# Side-chain replacements in a minibinder for ribosomal protein bL9

A methionine in a surface loop marks this site on large ribosomal subunit protein bL9 from Acidimicrobiia. Beside it runs a helix that offers small nonpolar side chains, with charged residues nearby.

Target sequence: MKVVLRDNVDELGKKGDVVEVADGYARNFLIPAGKAFKSSAGAERQAERMRRSRELRDAKELADAQEMASRLVSTPIHIAARAGEEGKLFGSVTTADIVRAVAEQANIMMERKALDSDGIKELGSHMVTAKVHPEVEFPITVEVIAAE

The starting design is a helical minibinder of 94 residues: SEAVERIRRRVLAKVEEAIEGVEDELQREQLEKMRDTIEKIEKEDDPEDIVLYAEIAIKLAKEMLAKVKDEELREALREILEAAEELLEEAERQ

A model of the two together, with the target as the first chain:
Amino acid sequence: MKVVLRDNVDELGKKGDVVEVADGYARNFLIPAGKAFKSSAGAERQAERMRRSRELRDAKELADAQEMASRLVSTPIHIAARAGEEGKLFGSVTTADIVRAVAEQANIMMERKALDSDGIKELGSHMVTAKVHPEVEFPITVEVIAAE
Amino acid sequence: SEAVERIRRRVLAKVEEAIEGVEDELQREQLEKMRDTIEKIEKEDDPEDIVLYAEIAIKLAKEMLAKVKDEELREALREILEAAEELLEEAERQ
Repeated sequence: MKVVLRDNVDELGKKGDVVEVADGYARNFLIPAGKAFKSSAGAERQAERMRRSRELRDAKELADAQEMASRLVSTPIHIAARAGEEGKLFGSVTTADIVRAVAEQANIMMERKALDSDGIKELGSHMVTAKVHPEVEFPITVEVIAAE
Repeated sequence: SEAVERIRRRVLAKVEEAIEGVEDELQREQLEKMRDTIEKIEKEDDPEDIVLYAEIAIKLAKEMLAKVKDEELREALREILEAAEELLEEAERQ
């Protein structure tokens, strides 16, 4: 029986895929659980539109992530922070501080959760890993300079 | 929270309306940055993230108000700022 998937189903396919499955599996599990519906000419046309829309969205998301990486890899971010002796900060430079600085200096809006940092506690040059897409991970250079 | 989402949608609608009315490319780019910031907020997001994004949007609106002379755009920016400040206050209550 051909069915159209409503959700990603491990080992079968992704949302919007048309797959052939055993009749009993479709009628007794997938369809009653709301994970699929029976294929028809109309359902298959809708599935094709859903699949094409997903593919366009996925490609755009990857391209946007790659462009962000390209711009940020080449753009050091400068953050002023108060420091004591030996270049130790009184506090730390947080992921929130980095998001603000990236927005201000590079005109790029990042999610705080995309940054992998426990906080920067010293002056100088630091590399912070950003993961903005499952396939796009890159370093951001953060230059922490002394305030006053 | 559903209150944060209602306010977020209101801020977004005001920003999008302002984008439609502006002809200056720099001003449009600033408004689009503000829109992108508000769009990153989800109702299930950590309140700390909502506060961060609202603060960025508020700062952008204030920076534009300091430079914009067109009274129609200034009025739109004041409305955006008021709504964004309400969003910030709601997020801080979470």

All structures and binding outcomes here are computed, not measured in a laboratory. Each mutant is built from and compared with the template, meaning the best design so far.

## K59L

Does K59L improve on the template's binding?

Prediction: No, binding is on a par. On binder helix 3, Lys59 forms a salt bridge with target Glu104, whereas leucine only grazes target Arg100. Elsewhere, binder Asp46 gains a salt bridge with target Arg112, and binder Lys33 stops resting against target Asn107. These changes may offset one another, and the template stays.

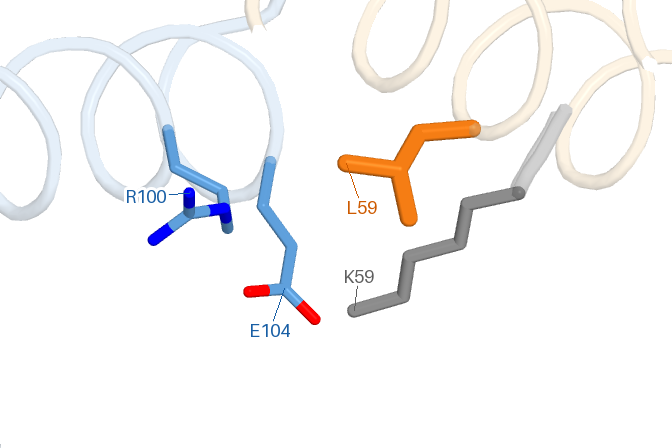
K59L near target Arg100 and Glu104, with the old side chain gray, the new one orange and target residues blue. Here and below, any dashes link polar atoms that lie close in one sampled model; the text counts only contacts that most of the models share.

## L52Y

Does L52Y retain, exceed or fall short of the template's binding?

Prediction: It falls far short. Leu52, on binder helix 3, nestles among target Ala96, Val99, Arg100 and Arg112. The mutant has no reliable modelled position on the target, perhaps because tyrosine is too bulky for that space.

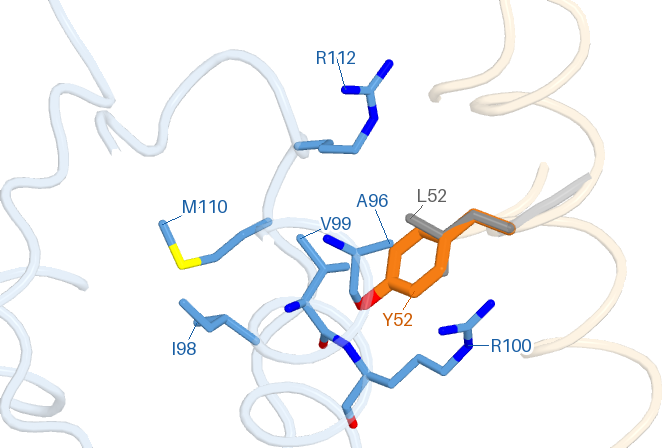
L52Y overlaid on the template's pose, with target Ala96, Val99, Arg100 and Arg112.

## K33R, D45T, E55Y and I56E

Might the mutant with K33R, D45T, E55Y and I56E bind more poorly?

Prediction: Yes, far poorer binding is expected. In the template, Lys33 hydrogen-bonds to target Ala103 and Asn107, loop residue Asp45 brushes target Lys113, Glu55 pairs with target Arg100, and Ile56 lies against target Ala103 and Met109. The mutant's placement is uncertain. A charge on a nonpolar patch and a lost salt bridge could both contribute, but neither is isolated.

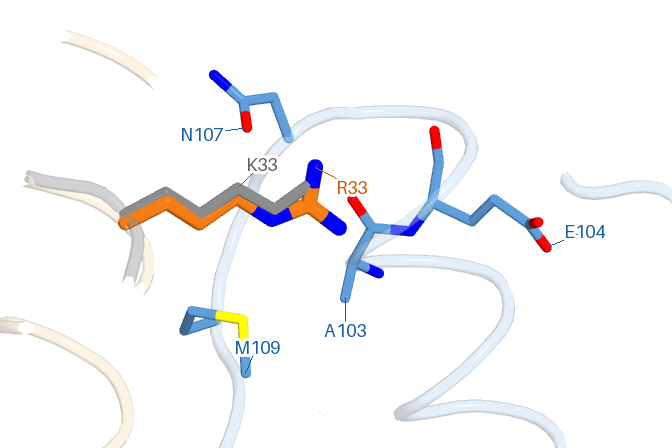
K33R overlaid on the template's pose, with target Ala103, Glu104, Asn107 and Met109.

## L52H

Does L52H damage binding?

Prediction: It does; binding suffers greatly. No dependable arrangement replaces the fit of binder Leu52 against target Ala96, Val99, Arg100 and Arg112. Histidine, like tyrosine, is a flat ring with polar atoms, which suggests that this spot prefers an aliphatic side chain.

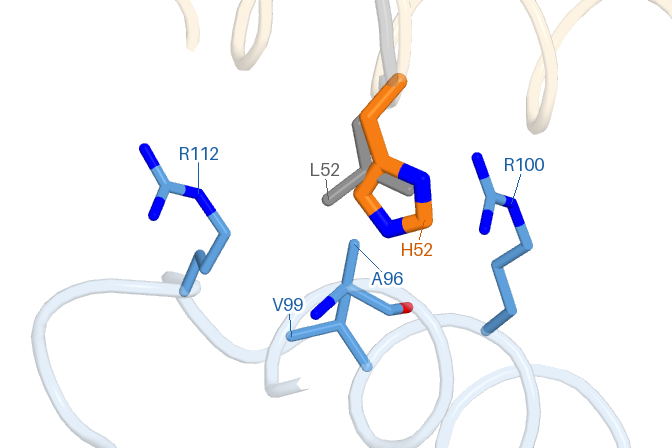
L52H overlaid on the template's pose, with target Ala96, Val99, Arg100 and Arg112.

## V4F, K43Y, E55V and E85K

How would V4F, K43Y, E55V and E85K change the interaction?

Prediction: They would weaken it sharply. Binder Val4, Lys43 and Glu85, on helices 1, 2 and 4, have no lasting contact with the target. Glu55 does, and valine cannot keep its salt bridge to target Arg100. That loss is a plausible cause, although the mutant's binding mode is unresolved and the other replacements might disturb the fold.

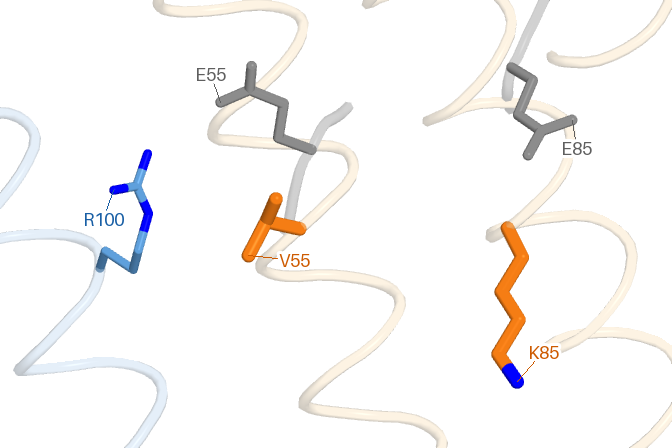
E55V and E85K, shown with target Arg100.

## E29N, K33E, Y53Q and E55H

Would the mutant with E29N, K33E, Y53Q and E55H outcompete the template?

Prediction: No, it would plausibly lose by a wide margin. Binder Glu29 only skims target Asn107, but the other replacements alter the binder's hydrogen-bond partners for target Ala103, Asn107 and Arg112, and its salt-bridge partner for Arg100. No convincing complex emerges, and the blame cannot be apportioned.

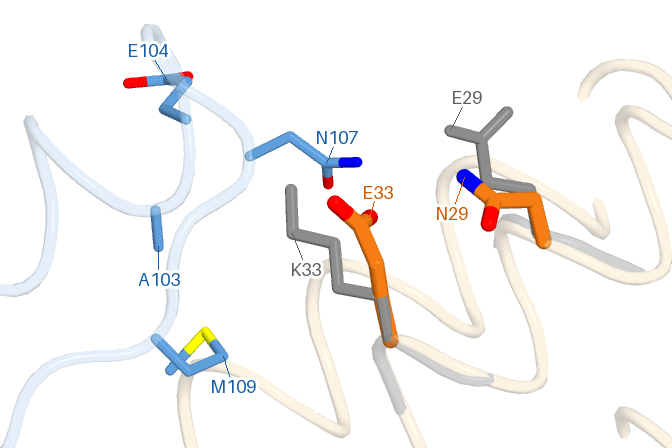
K33E and E29N overlaid on the template's pose, with target Ala103, Glu104, Asn107 and Met109.

## I56D

Does I56D improve binding over the template?

Prediction: No, binding declines. Ile56, on binder helix 3, covers target Ala103 and Met109, while aspartate leaves the binder's position in doubt. Burying a carboxylate against these nonpolar residues probably costs it its surrounding water with little in return.

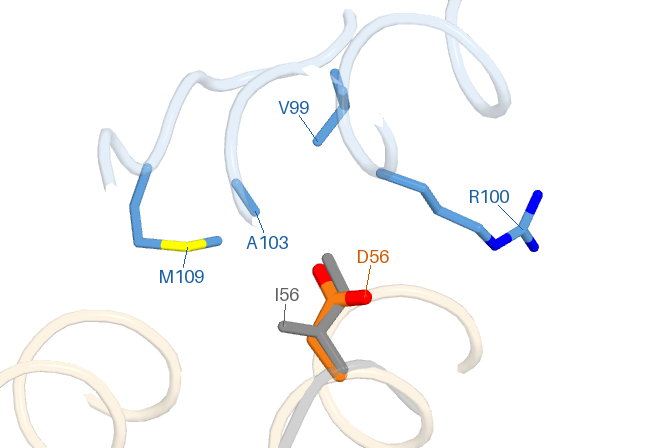
I56D overlaid on the template's pose, with target Val99, Arg100, Ala103 and Met109.

## K33Y

Does K33Y match, exceed or fall short of the template's binding?

Prediction: It falls short. Lys33, on binder helix 2, hydrogen-bonds to the backbone of target Ala103 and to Asn107, which it also leans on. The tyrosine mutant cannot be placed with confidence. Its hydroxyl, held at the tip of a rigid ring, may find no room or partner here.

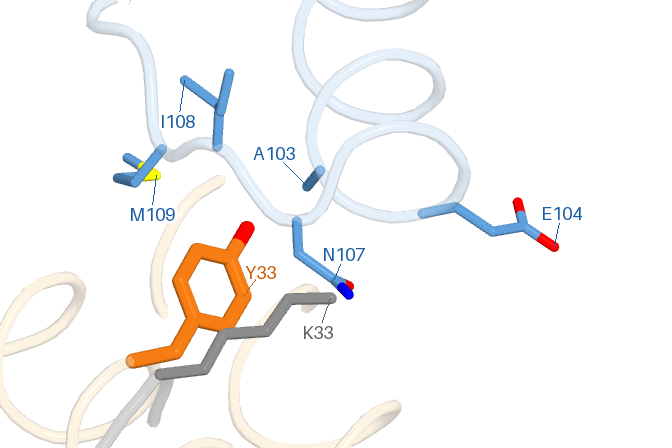
K33Y beside target Ala103, Asn107, Ile108 and Met109.

## Y53N

Might Y53N be expected to bind more poorly?

Prediction: Yes, poorer binding is expected. Tyr53, on binder helix 3, hydrogen-bonds to the backbone of target Arg112. With asparagine, no clear binding mode appears, possibly because a short polar side chain cannot fill the ring's space. The starting design remains the template.

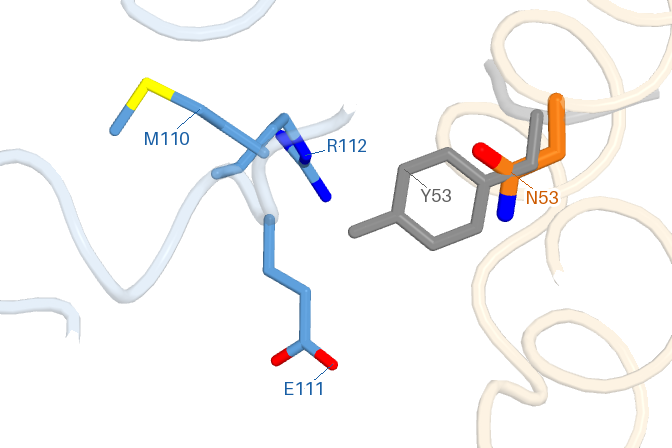
Y53N beside target Met110, Glu111 and Arg112.

## K33F

Does K33F harm binding?

Prediction: It doesn't; binding improves greatly. Binder Phe33 gives up lysine's hydrogen bonds and settles against target Ala103, Asn107, Ile108 and Met109. This largely nonpolar patch seems to suit a ring, provided it lacks tyrosine's hydroxyl. Binder Lys59 also gains packing against target Glu104, while binder Tyr53 loses its bond to target Arg112. This mutant becomes the template.

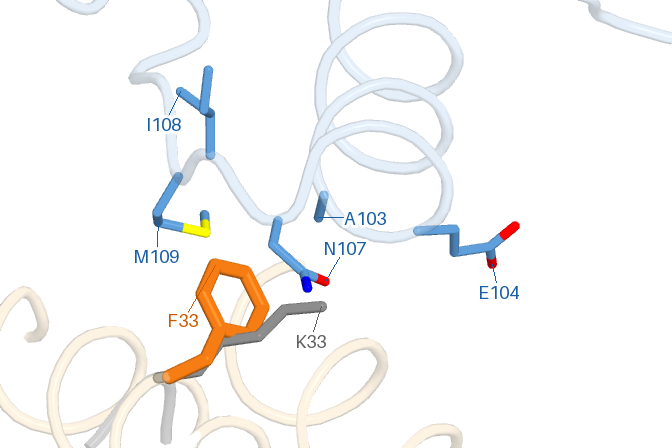
K33F beside target Ala103, Asn107, Ile108 and Met109.

## Q27E, K43E, E44L and K59L

How would Q27E, K43E, E44L and K59L alter the interaction?

Prediction: They would strengthen it. Binder positions 27 and 43 on helix 2, and 44 in the following loop, make no steady target contact before or after. Leu59 keeps the packing against target Glu104 but not the salt bridge. Binder Lys40 now rests on target Glu111, Tyr53 hydrogen-bonds to the backbone of target Met110, and Glu63 approaches the like-charged target Glu104.

The contacts single out no cause, and K59L alone is about neutral in the starting design. All four replacements enter the template.

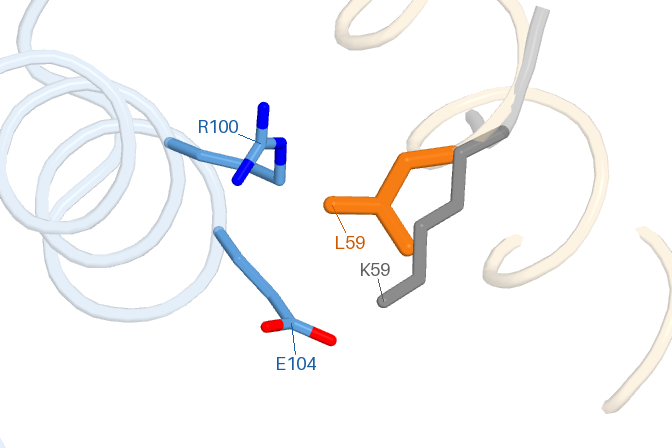
K59L beside target Arg100 and Glu104.

## Q30N, F33S, K40N and Y53F

Would the mutant with Q30N, F33S, K40N and Y53F outcompete the template?

Prediction: No, it would plausibly lose heavily. Binder Gln30 has no persistent target contact. However, serine removes the Phe33 ring from its patch, asparagine cannot keep Lys40's salt bridge to target Glu111, and phenylalanine lacks the hydroxyl that bonds to target Met110. The modelled complex is unreliable, and this mutant cannot separate the effects.

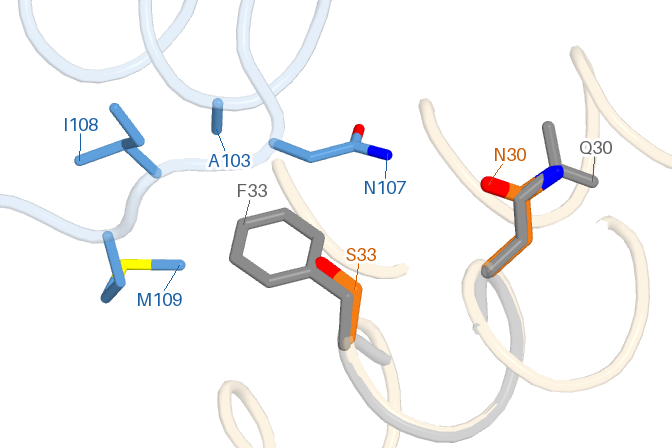
F33S and Q30N overlaid on the template's pose, with target Ala103, Asn107, Ile108 and Met109.

## E55I

Does E55I bind better than the template?

Prediction: No, binding declines steeply. Glu55, on binder helix 3, forms a salt bridge with target Arg100, which isoleucine hardly reaches. Binder Leu52 also loses contact with that arginine, and binder Leu59 and Glu63 part from target Glu104. The charge pair may steady the neighboring packing, so Glu55 stays.

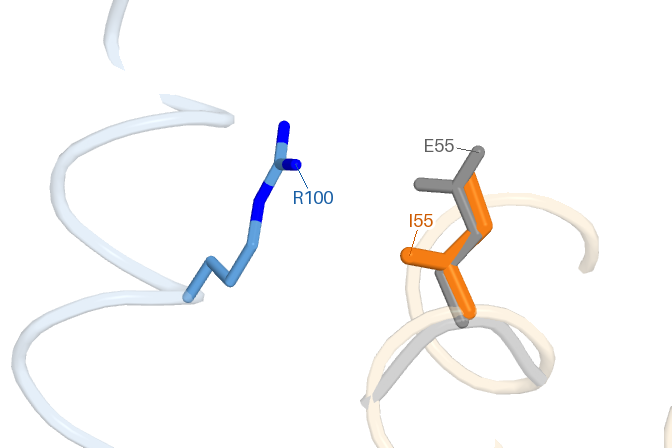
E55I beside target Arg100.

## F33A

Does F33A retain, exceed or fall short of the template's binding?

Prediction: It falls far short. Binder Ala33 still touches target Asn107 but misses Ala103, Ile108 and Met109. Binder Ile56 shifts from target Ala103 to Val99, and binder Glu29 gains a salt bridge with target Arg71. Apparently neither makes up for the surface that a methyl group leaves uncovered, and Phe33 stays.

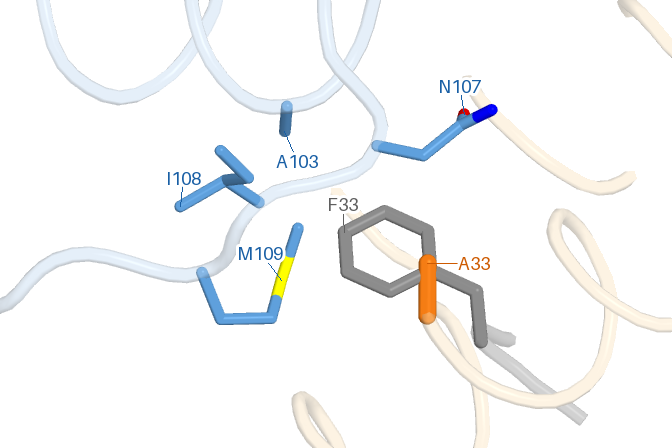
F33A beside target Ala103, Asn107, Ile108 and Met109.

## Y53F

Might Y53F on its own bind more poorly?

Prediction: No; it should bind better. Binder Phe53 loses the hydrogen bond to the backbone of target Met110 but keeps its ring against Met109. Binder Asp49 also comes near the like-charged target Glu111. These contacts do not explain the gain, though the hydroxyl may cost more to bury than its bond repays. The replacement is kept.

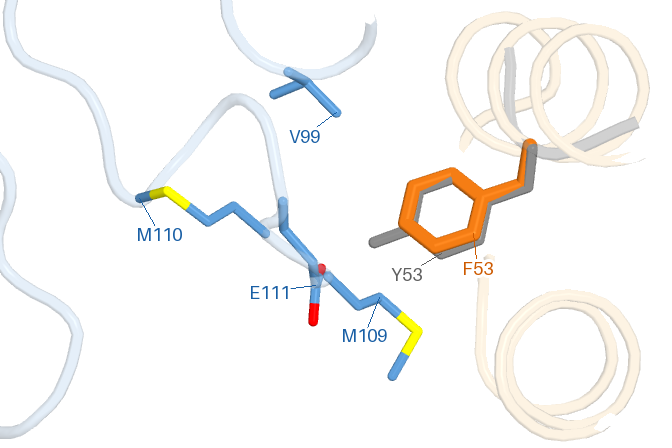
Y53F beside target Val99, Met109, Met110 and Glu111.

## Q27E, K33F, K43E, E44L, Y53F and K59L together

The best design overall carries these six replacements. Its interface is modelled with confidence, and it is predicted to bind far better than the starting design.

Final sequence: SEAVERIRRRVLAKVEEAIEGVEDELEREQLEFMRDTIEKIEELDDPEDIVLFAEIAILLAKEMLAKVKDEELREALREILEAAEELLEEAERQ

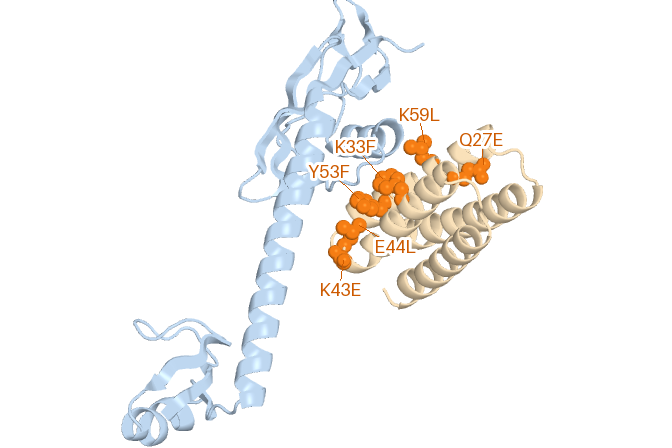
The final complex, with the target pale blue, the binder pale orange and side chains that differ from the start as orange spheres.

What does this target want from a binder?

The predictions favor a nonpolar center built from binder helices 2 and 3. Phenylalanine at position 33 covers target Ala103 and the loop from Asn107 to Met109, and another at 53 meets that same methionine. Leucine at 52 fits among target Ala96, Val99, Arg100 and Arg112, while isoleucine at 56 lies against target Arg100 and Ala103.

Around that center, they favor acidic side chains facing the target's arginines, above all binder Glu55 opposite Arg100. In the final model, binder Asp46, Glu48 and Asp49 pair with target Arg112, and binder Lys40 and Leu44 contact target Glu111, though none of these is tested alone. Binder position 59 accepts lysine or leucine.

On the binder, the predictions argue against tyrosine or alanine at 33, polar rings at 52, asparagine at 53, loss of the acid at 55 and a negative charge at 56.